Recognition of a cupin β-sheet by a small protein binder

An exposed β-sheet poses a mixed chemical problem. Its free backbone groups need well-aligned hydrogen-bond partners, its nonpolar side chains offer only shallow relief, and the charged groups around them are costly to strip of water. The target here, a cupin domain-containing protein from Sphingomonadales, presented such a surface to a 65-residue minibinder.

Target sequence: MRLAMIMALAAGTAAAPPAAPPQTHAQIDVPRARAQQVIVQSREFPVGGESGWHVHPGTEVAYVTAGRLELRIKGKTTVLEPGDSFTMPRGVAHNGANHGAEPARVVITLVVDKGVPPRQSVAAP

Starting binder sequence: MILIRETKGGLVIVILIEDDYDIVAVADDKKDSQFILDLDDDKPTSDDVKVFKNEKEFKDYLEKL

Backbone model:
Amino acid sequence: MRLAMIMALAAGTAAAPPAAPPQTHAQIDVPRARAQQVIVQSREFPVGGESGWHVHPGTEVAYVTAGRLELRIKGKTTVLEPGDSFTMPRGVAHNGANHGAEPARVVITLVVDKGVPPRQSVAAP
Amino acid sequence: MILIRETKGGLVIVILIEDDYDIVAVADDKKDSQFILDLDDDKPTSDDVKVFKNEKEFKDYLEKL
Repeated sequence: MRLAMIMALAAGTAAAPPAAPPQTHAQIDVPRARAQQVIVQSREFPVGGESGWHVHPGTEVAYVTAGRLELRIKGKTTVLEPGDSFTMPRGVAHNGANHGAEPARVVITLVVDKGVPPRQSVAAP
Repeated sequence: MILIRETKGGLVIVILIEDDYDIVAVADDKKDSQFILDLDDDKPTSDDVKVFKNEKEFKDYLEKL
């Protein structure tokens, strides 16, 4: 229902082209299981900076806006550049690191349970 | 579902949660920032988060980006 409503709004601008067409950068279902909050954080990863291995009590979508970021999960490393995104389901251990030559910037969106830490450090898997 | 759109005014983030909410947040991707929206209260902690309750308000906002 709401996806169809959002898509209809984008289609409803067909009479005049937008300055920049909207693009889907991340598509993940966000199940409503408990009382939740949305956290949006814009932050910089300095050269050599890392988030450390952690999990979230909910869904994460991150979008790289500058520099580059290594995303590590068990058994896999992915390099993200500006315009790239990643999604992370509840409870999946991951670590973001900037091993590039310049600072990286990331916009992080969390939909997470209230009443618990939004980020919990874990051992590397 | 989370949709992300780059604009001159920042990164627009549209959040759809199982038919409960249409949420639009605008993040300044040039500086460190954080804001929080409590989904049970739908009152954001800053002006950088907008919650729309109908198609017209959402469409009008998108046309201004």

At the outset, the binder's fourth strand paired with the target stretch from Q36 to S42, its first strand lay along target T24 to I28, and its second covered nonpolar residues of the sheet. Each round applied one or two swaps to the best design so far, and only improvements were carried forward. All structures and outcomes described here were predicted by computation, and none was checked by experiment.

The first round made the swap A25E in the binder's third strand, where alanine had only grazed target V40. Computed binding went down. No reliable pose emerged, perhaps because a carboxylate was hard to accommodate beside a nonpolar valine.

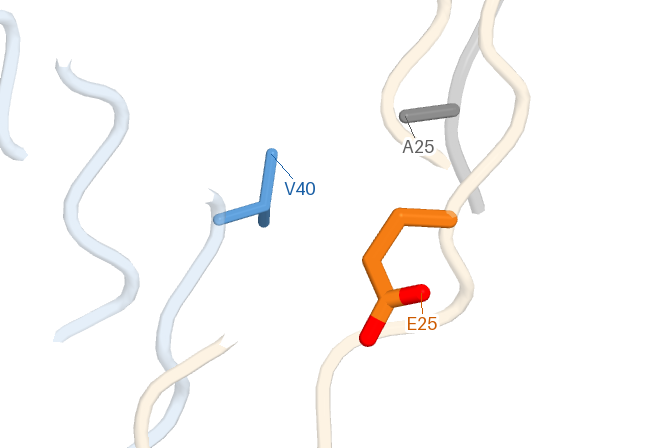
The A25E swap beside target V40, with the old side chain in gray, the new one in orange and the target in blue. Each close-up shows one of several predicted models, with close polar atoms joined by dashes; a bond that most other predictions lack is treated as absent in the text.

Round two combined I17Q with K59I. Binder I17 had rested against target V30 and R32, while K59, in the helix, had no lasting contact. The modelled interaction got weaker, and the binder could not be placed with confidence. Loss of nonpolar packing at position 17 was a plausible cause, although the swaps were not separated.

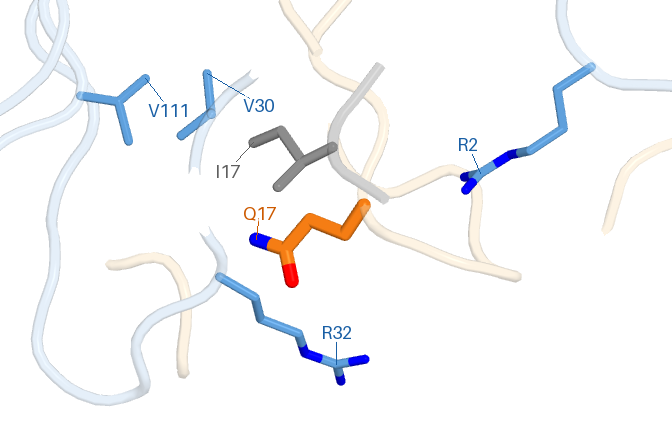
The I17Q swap with target R2, V30, R32 and V111.

Next, I13V shortened a second-strand side chain that had packed against target V40. The swap was predicted to be damaging. The valine touched target T109 instead, and new contacts from binder A27 to target V107 and binder D38 to target Q37 apparently did not compensate for its shorter reach.

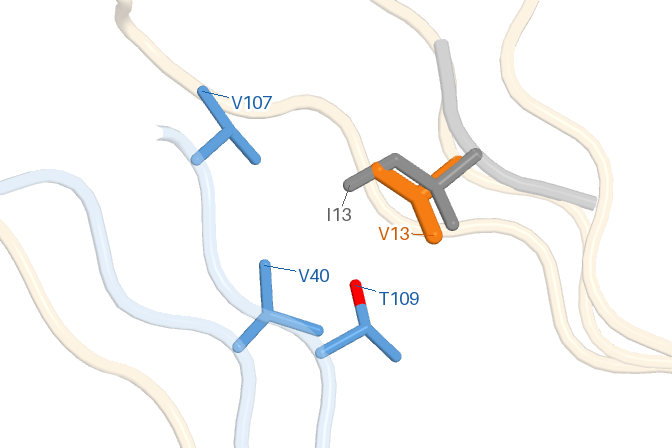
The I13V swap among target V40, V107 and T109.

In round four, K31Y replaced a binder loop lysine whose backbone had hydrogen-bonded to target S42 and R105. This was expected to reduce affinity. The complex had no well-defined arrangement; since the old bonds came from the backbone, the ring may have acted by distorting the loop.

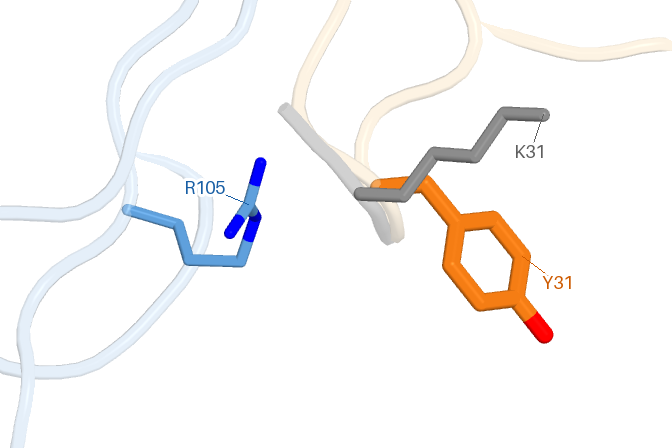
The K31Y swap near target R105.

Round five paired K31Y with A27M, at a third-strand alanine that had lightly brushed target V40 and V107. Computed binding fell, again without a dependable pose. Methionine thus failed to rescue the tyrosine variant, though its own effect remained unknown.

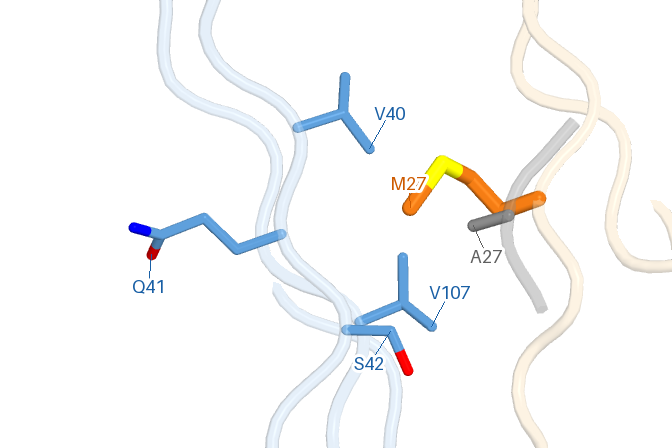
The A27M swap with target V40, Q41, S42 and V107.

The swap L3N altered a first-strand leucine that had lain against target T24. The modelled interaction weakened. Asparagine kept that contact and hydrogen-bonded to target Q27, but its neighbors rearranged: binder I4 gained a backbone bond to target A26, while binder M1 and E18 lost bonds to target I28 and R32. Asparagine's poor fit to strand geometry may have contributed.

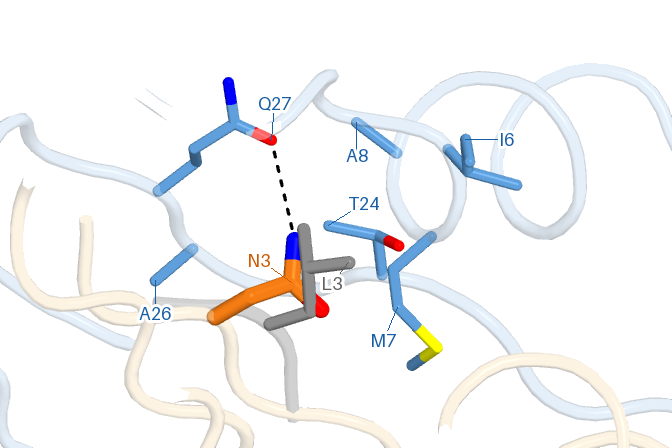
The L3N swap with target residues including T24, A26 and Q27.

Round seven introduced D29P and F35L. Binder D29, in a loop, had touched target T65 and bonded through its backbone to R105; binder F35, in the fourth strand, had paired with and packed against target V40. Computed binding went up, and both swaps were kept. The new residues preserved those contacts. Elsewhere, binder I4 gained contacts with target A26 and V61, while binder L11 left target Y63 and V107. Proline may have stiffened the loop, or leucine may have fitted more easily, but neither could be credited alone.

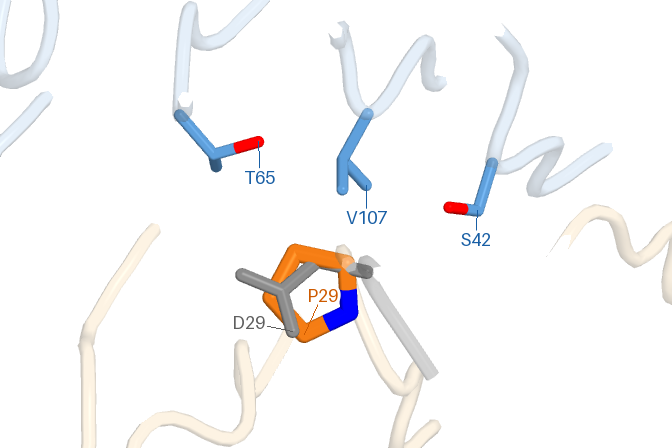
The D29P swap with target S42, T65 and V107.

On this new background, L35Y replaced the leucine that paired with and covered target V40. The change was predicted to be damaging. Tyrosine retained the backbone pairing but lost the packing. Because phenylalanine had also packed here, the added hydroxyl seemed a likelier cause than the ring.

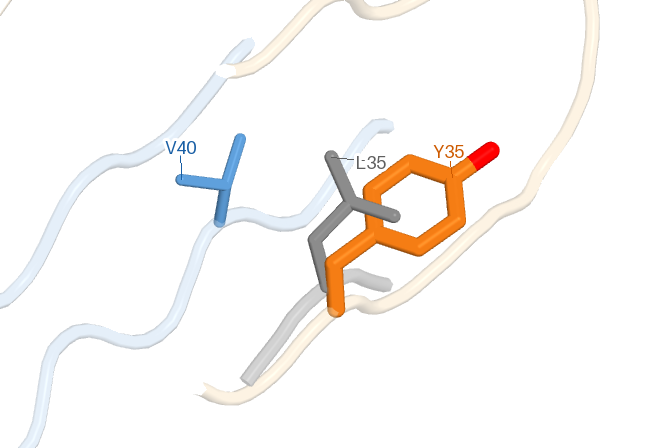
The L35Y swap beside target V40.

Round nine joined I4H to I36P. Binder I4 had paired with target H25 and A26 and nestled against A26, V61 and Y63, while binder I36 had touched target Q37 and I39. The modelled interaction got much weaker, and no credible pose remained. Proline tends to break strands and histidine brings polarity to a nonpolar patch, so either could have been responsible.

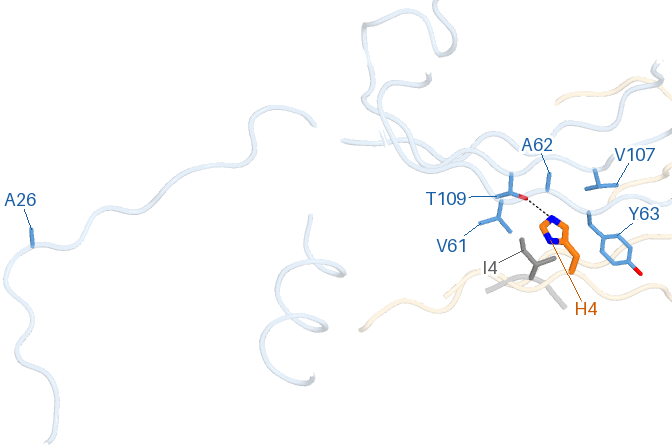
The I4H swap with target residues including A26, V61 and Y63.

The swap D19E lengthened a binder loop residue that had no persistent contact with the target. It was predicted to be advantageous and joined the best design so far. Glutamate made no steady contact either, while binder D40 exchanged a salt bridge with target K114 for packing against A35. These contacts did not explain the gain.

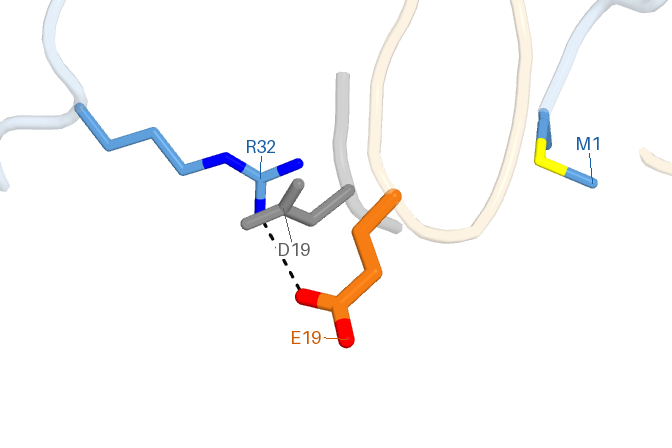
The D19E swap with target M1 and R32.

Round eleven combined I4V, at the isoleucine lying against target A26, V61 and Y63, with D32E, at a loop aspartate that had formed a salt bridge with target R105. Computed binding dropped. Valine kept the backbone pairing but no longer reached target V61, and glutamate left R105 for target R43 and E44. Either loss might have accounted for the result.

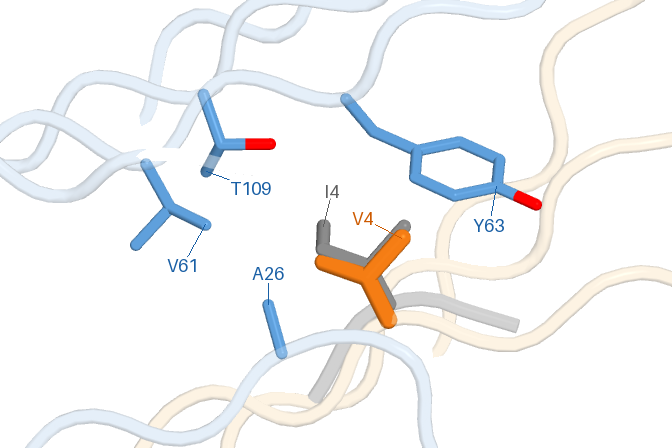
The I4V swap among target A26, V61, Y63 and T109.

Q34N and D48N came next. Binder Q34, in the fourth strand, had packed against target I39 and hydrogen-bonded to Q41, whereas binder D48 had no regular target partner. The pair was expected to reduce affinity. N34 engaged target Q41 but lost I39, and N48 stayed unengaged, which suggested the shorter side chain at position 34 as the cause.

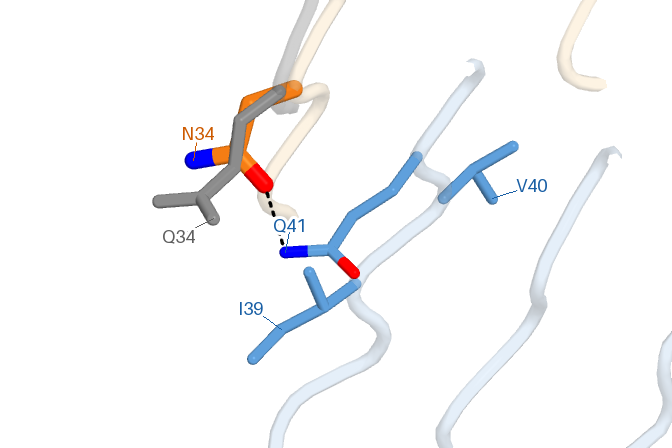
The Q34N swap with target I39, V40 and Q41.

In round thirteen, L16V changed a second-strand leucine that had rested on target V38. Computed binding went down sharply. Valine still touched V38, but the binder shifted, separating its L3 from target T24 and its L35 from target V40. Leucine's length probably helped set the spacing between the two proteins, so that shortening it disturbed distant contacts.

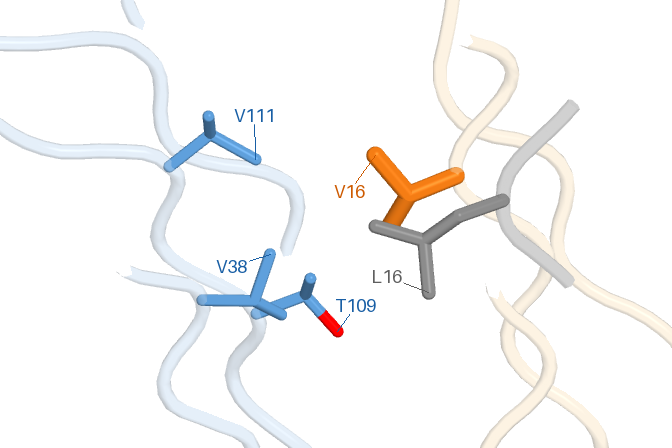
The L16V swap with target V38, T109 and V111.

Round fourteen made Q34N alone, at the glutamine that spanned target I39 and Q41. The modelled interaction became weaker. Asparagine only skimmed target I39, V40 and Q41, consistent with a need for glutamine's extra methylene group.

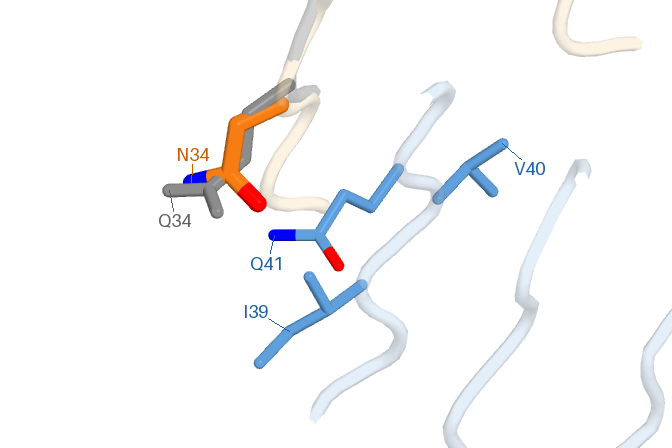
The single Q34N swap beside target I39, V40 and Q41.

The swap D40N neutralized a binder loop aspartate that had touched target A35 and hydrogen-bonded to the backbone of A35 and Q36. It was predicted to be damaging. Asparagine bonded to the backbone of target R34 instead, and binder L35, I36 and L39 each lost packing. The change of partner may have tugged the adjoining strand out of place.

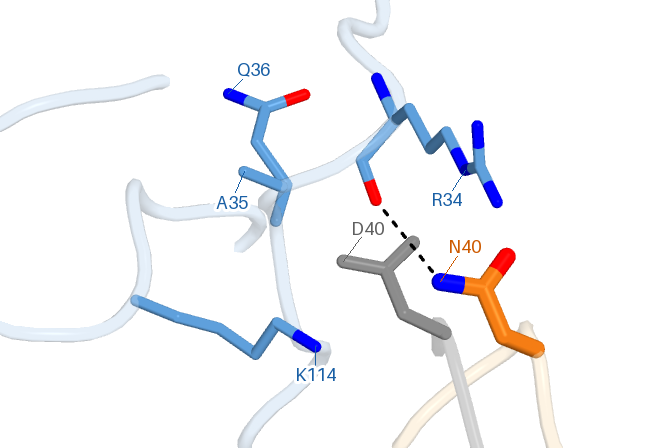
The D40N swap with target R34, A35, Q36 and K114.

Round sixteen applied D32E by itself to the aspartate paired with target R105. Computed binding declined. Glutamate again turned toward target R43 and E44, and both the salt bridge and the backbone bond from binder K31 to R105 disappeared. New hydrogen bonds to target R2 apparently did not make up for the misplaced charge.

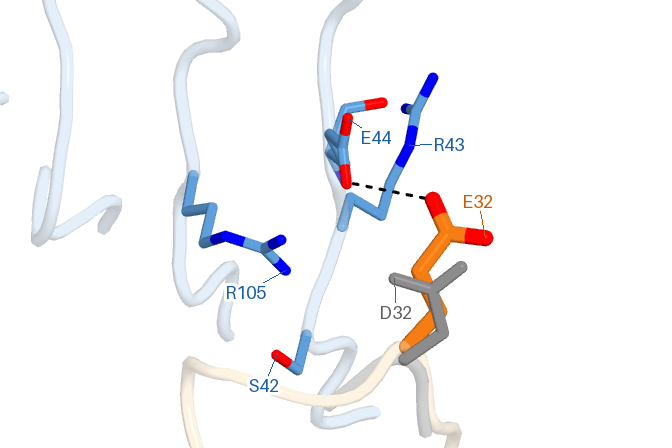
The D32E swap with target S42, R43, E44 and R105.

With L37F, an aromatic ring replaced a fourth-strand leucine that had engaged target V38 only through backbone pairing. The swap was expected to enhance affinity and was retained. Phenylalanine preserved the pairing and also packed against V38. The added nonpolar contact probably outweighed the packing lost between binder I36 and target Q37, and between binder D40 and target A35.

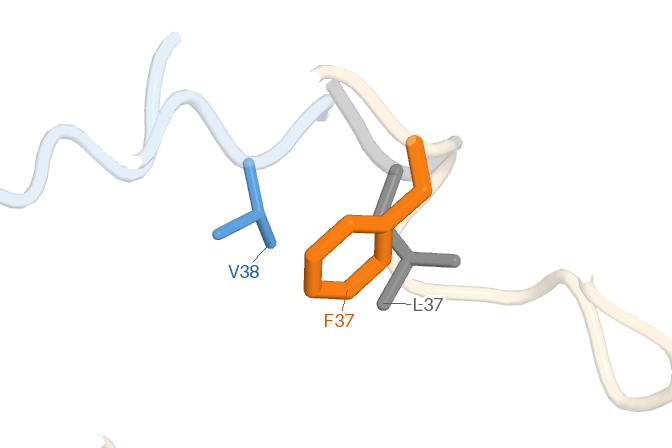
The L37F swap beside target V38.

The swap K59L altered the helix lysine, which had no stable contact with the target. It was predicted to be tolerated, with essentially no change, and was not carried forward. Leucine reached target M5, but a contact so near a possibly mobile chain end may have been worth little.

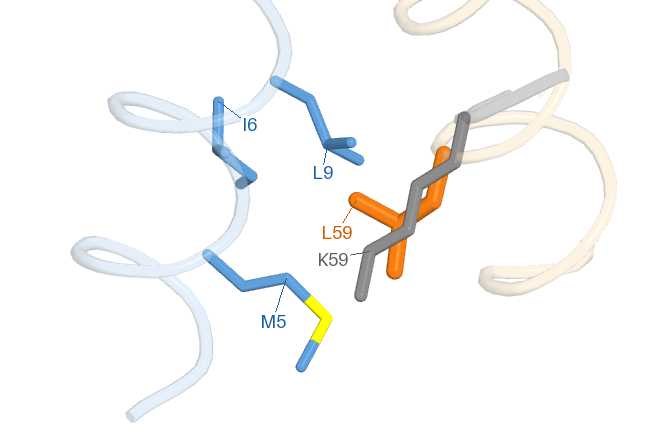
The K59L swap with target M5, I6 and L9.

Round nineteen combined M1H and I17E. Binder M1 had packed against target Q27, while binder I17 by then only brushed target R2. The modelled interaction got weaker. Histidine made just glancing contact with target Q27, I28 and D29, and glutamate found no steady partner. Lost methionine packing was one possible reason, but the swaps were not tested apart.

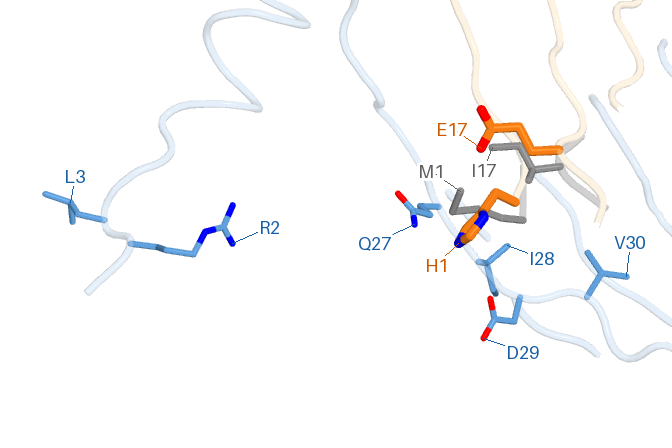
The M1H and I17E swaps with target R2, L3 and Q27 to V30.

The best design overall came from round seventeen and carried D19E, D29P, F35L and L37F. Its computed binding was far stronger than that of the starting design, and its interface was predicted with confidence.

Final binder sequence: MILIRETKGGLVIVILIEEDYDIVAVADPKKDSQLIFDLDDDKPTSDDVKVFKNEKEFKDYLEKL

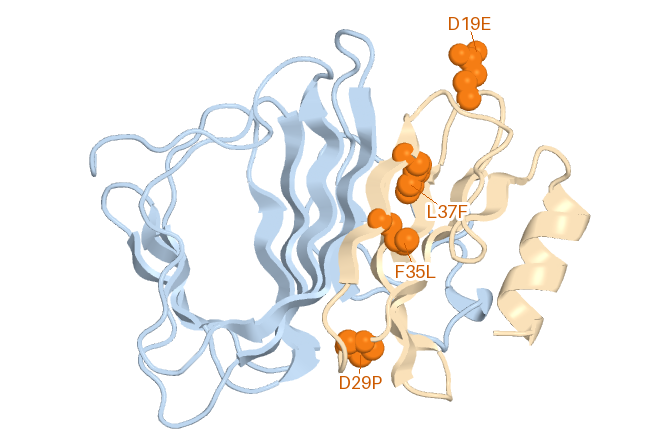
The final complex, with the target in pale blue, the binder in pale orange and side chains that differ from the start as orange spheres.

The predictions favored a binder that paired backbones along two stretches: binder S33, L35, F37 and L39 with target S42, V40, V38 and Q36, and binder I2 and I4 with target I28, H25 and A26. Between these, binder V12, V14 and L16 covered target Y63, V107, V40, T109 and V38. Nonpolar side chains with enough reach were preferred, most clearly leucine at binder position 16 and phenylalanine at 37, both against target V38. Isoleucine at 4, leucine at 35 and proline at 29 also belonged to the favored set, although the evidence came largely from paired swaps.

At the polar rim, the predictions favored exact length and chemistry: aspartate at binder position 32 for target R105, glutamine at 34 for target I39, and aspartate over asparagine at 40. Glutamate at 19 was preferred for no evident structural reason. The changes to avoid, by these predictions, were shortening the binder's packing side chains, placing asparagine at 3 or glutamate at 25, putting tyrosine at 31 or 35, and probably introducing proline into a pairing strand.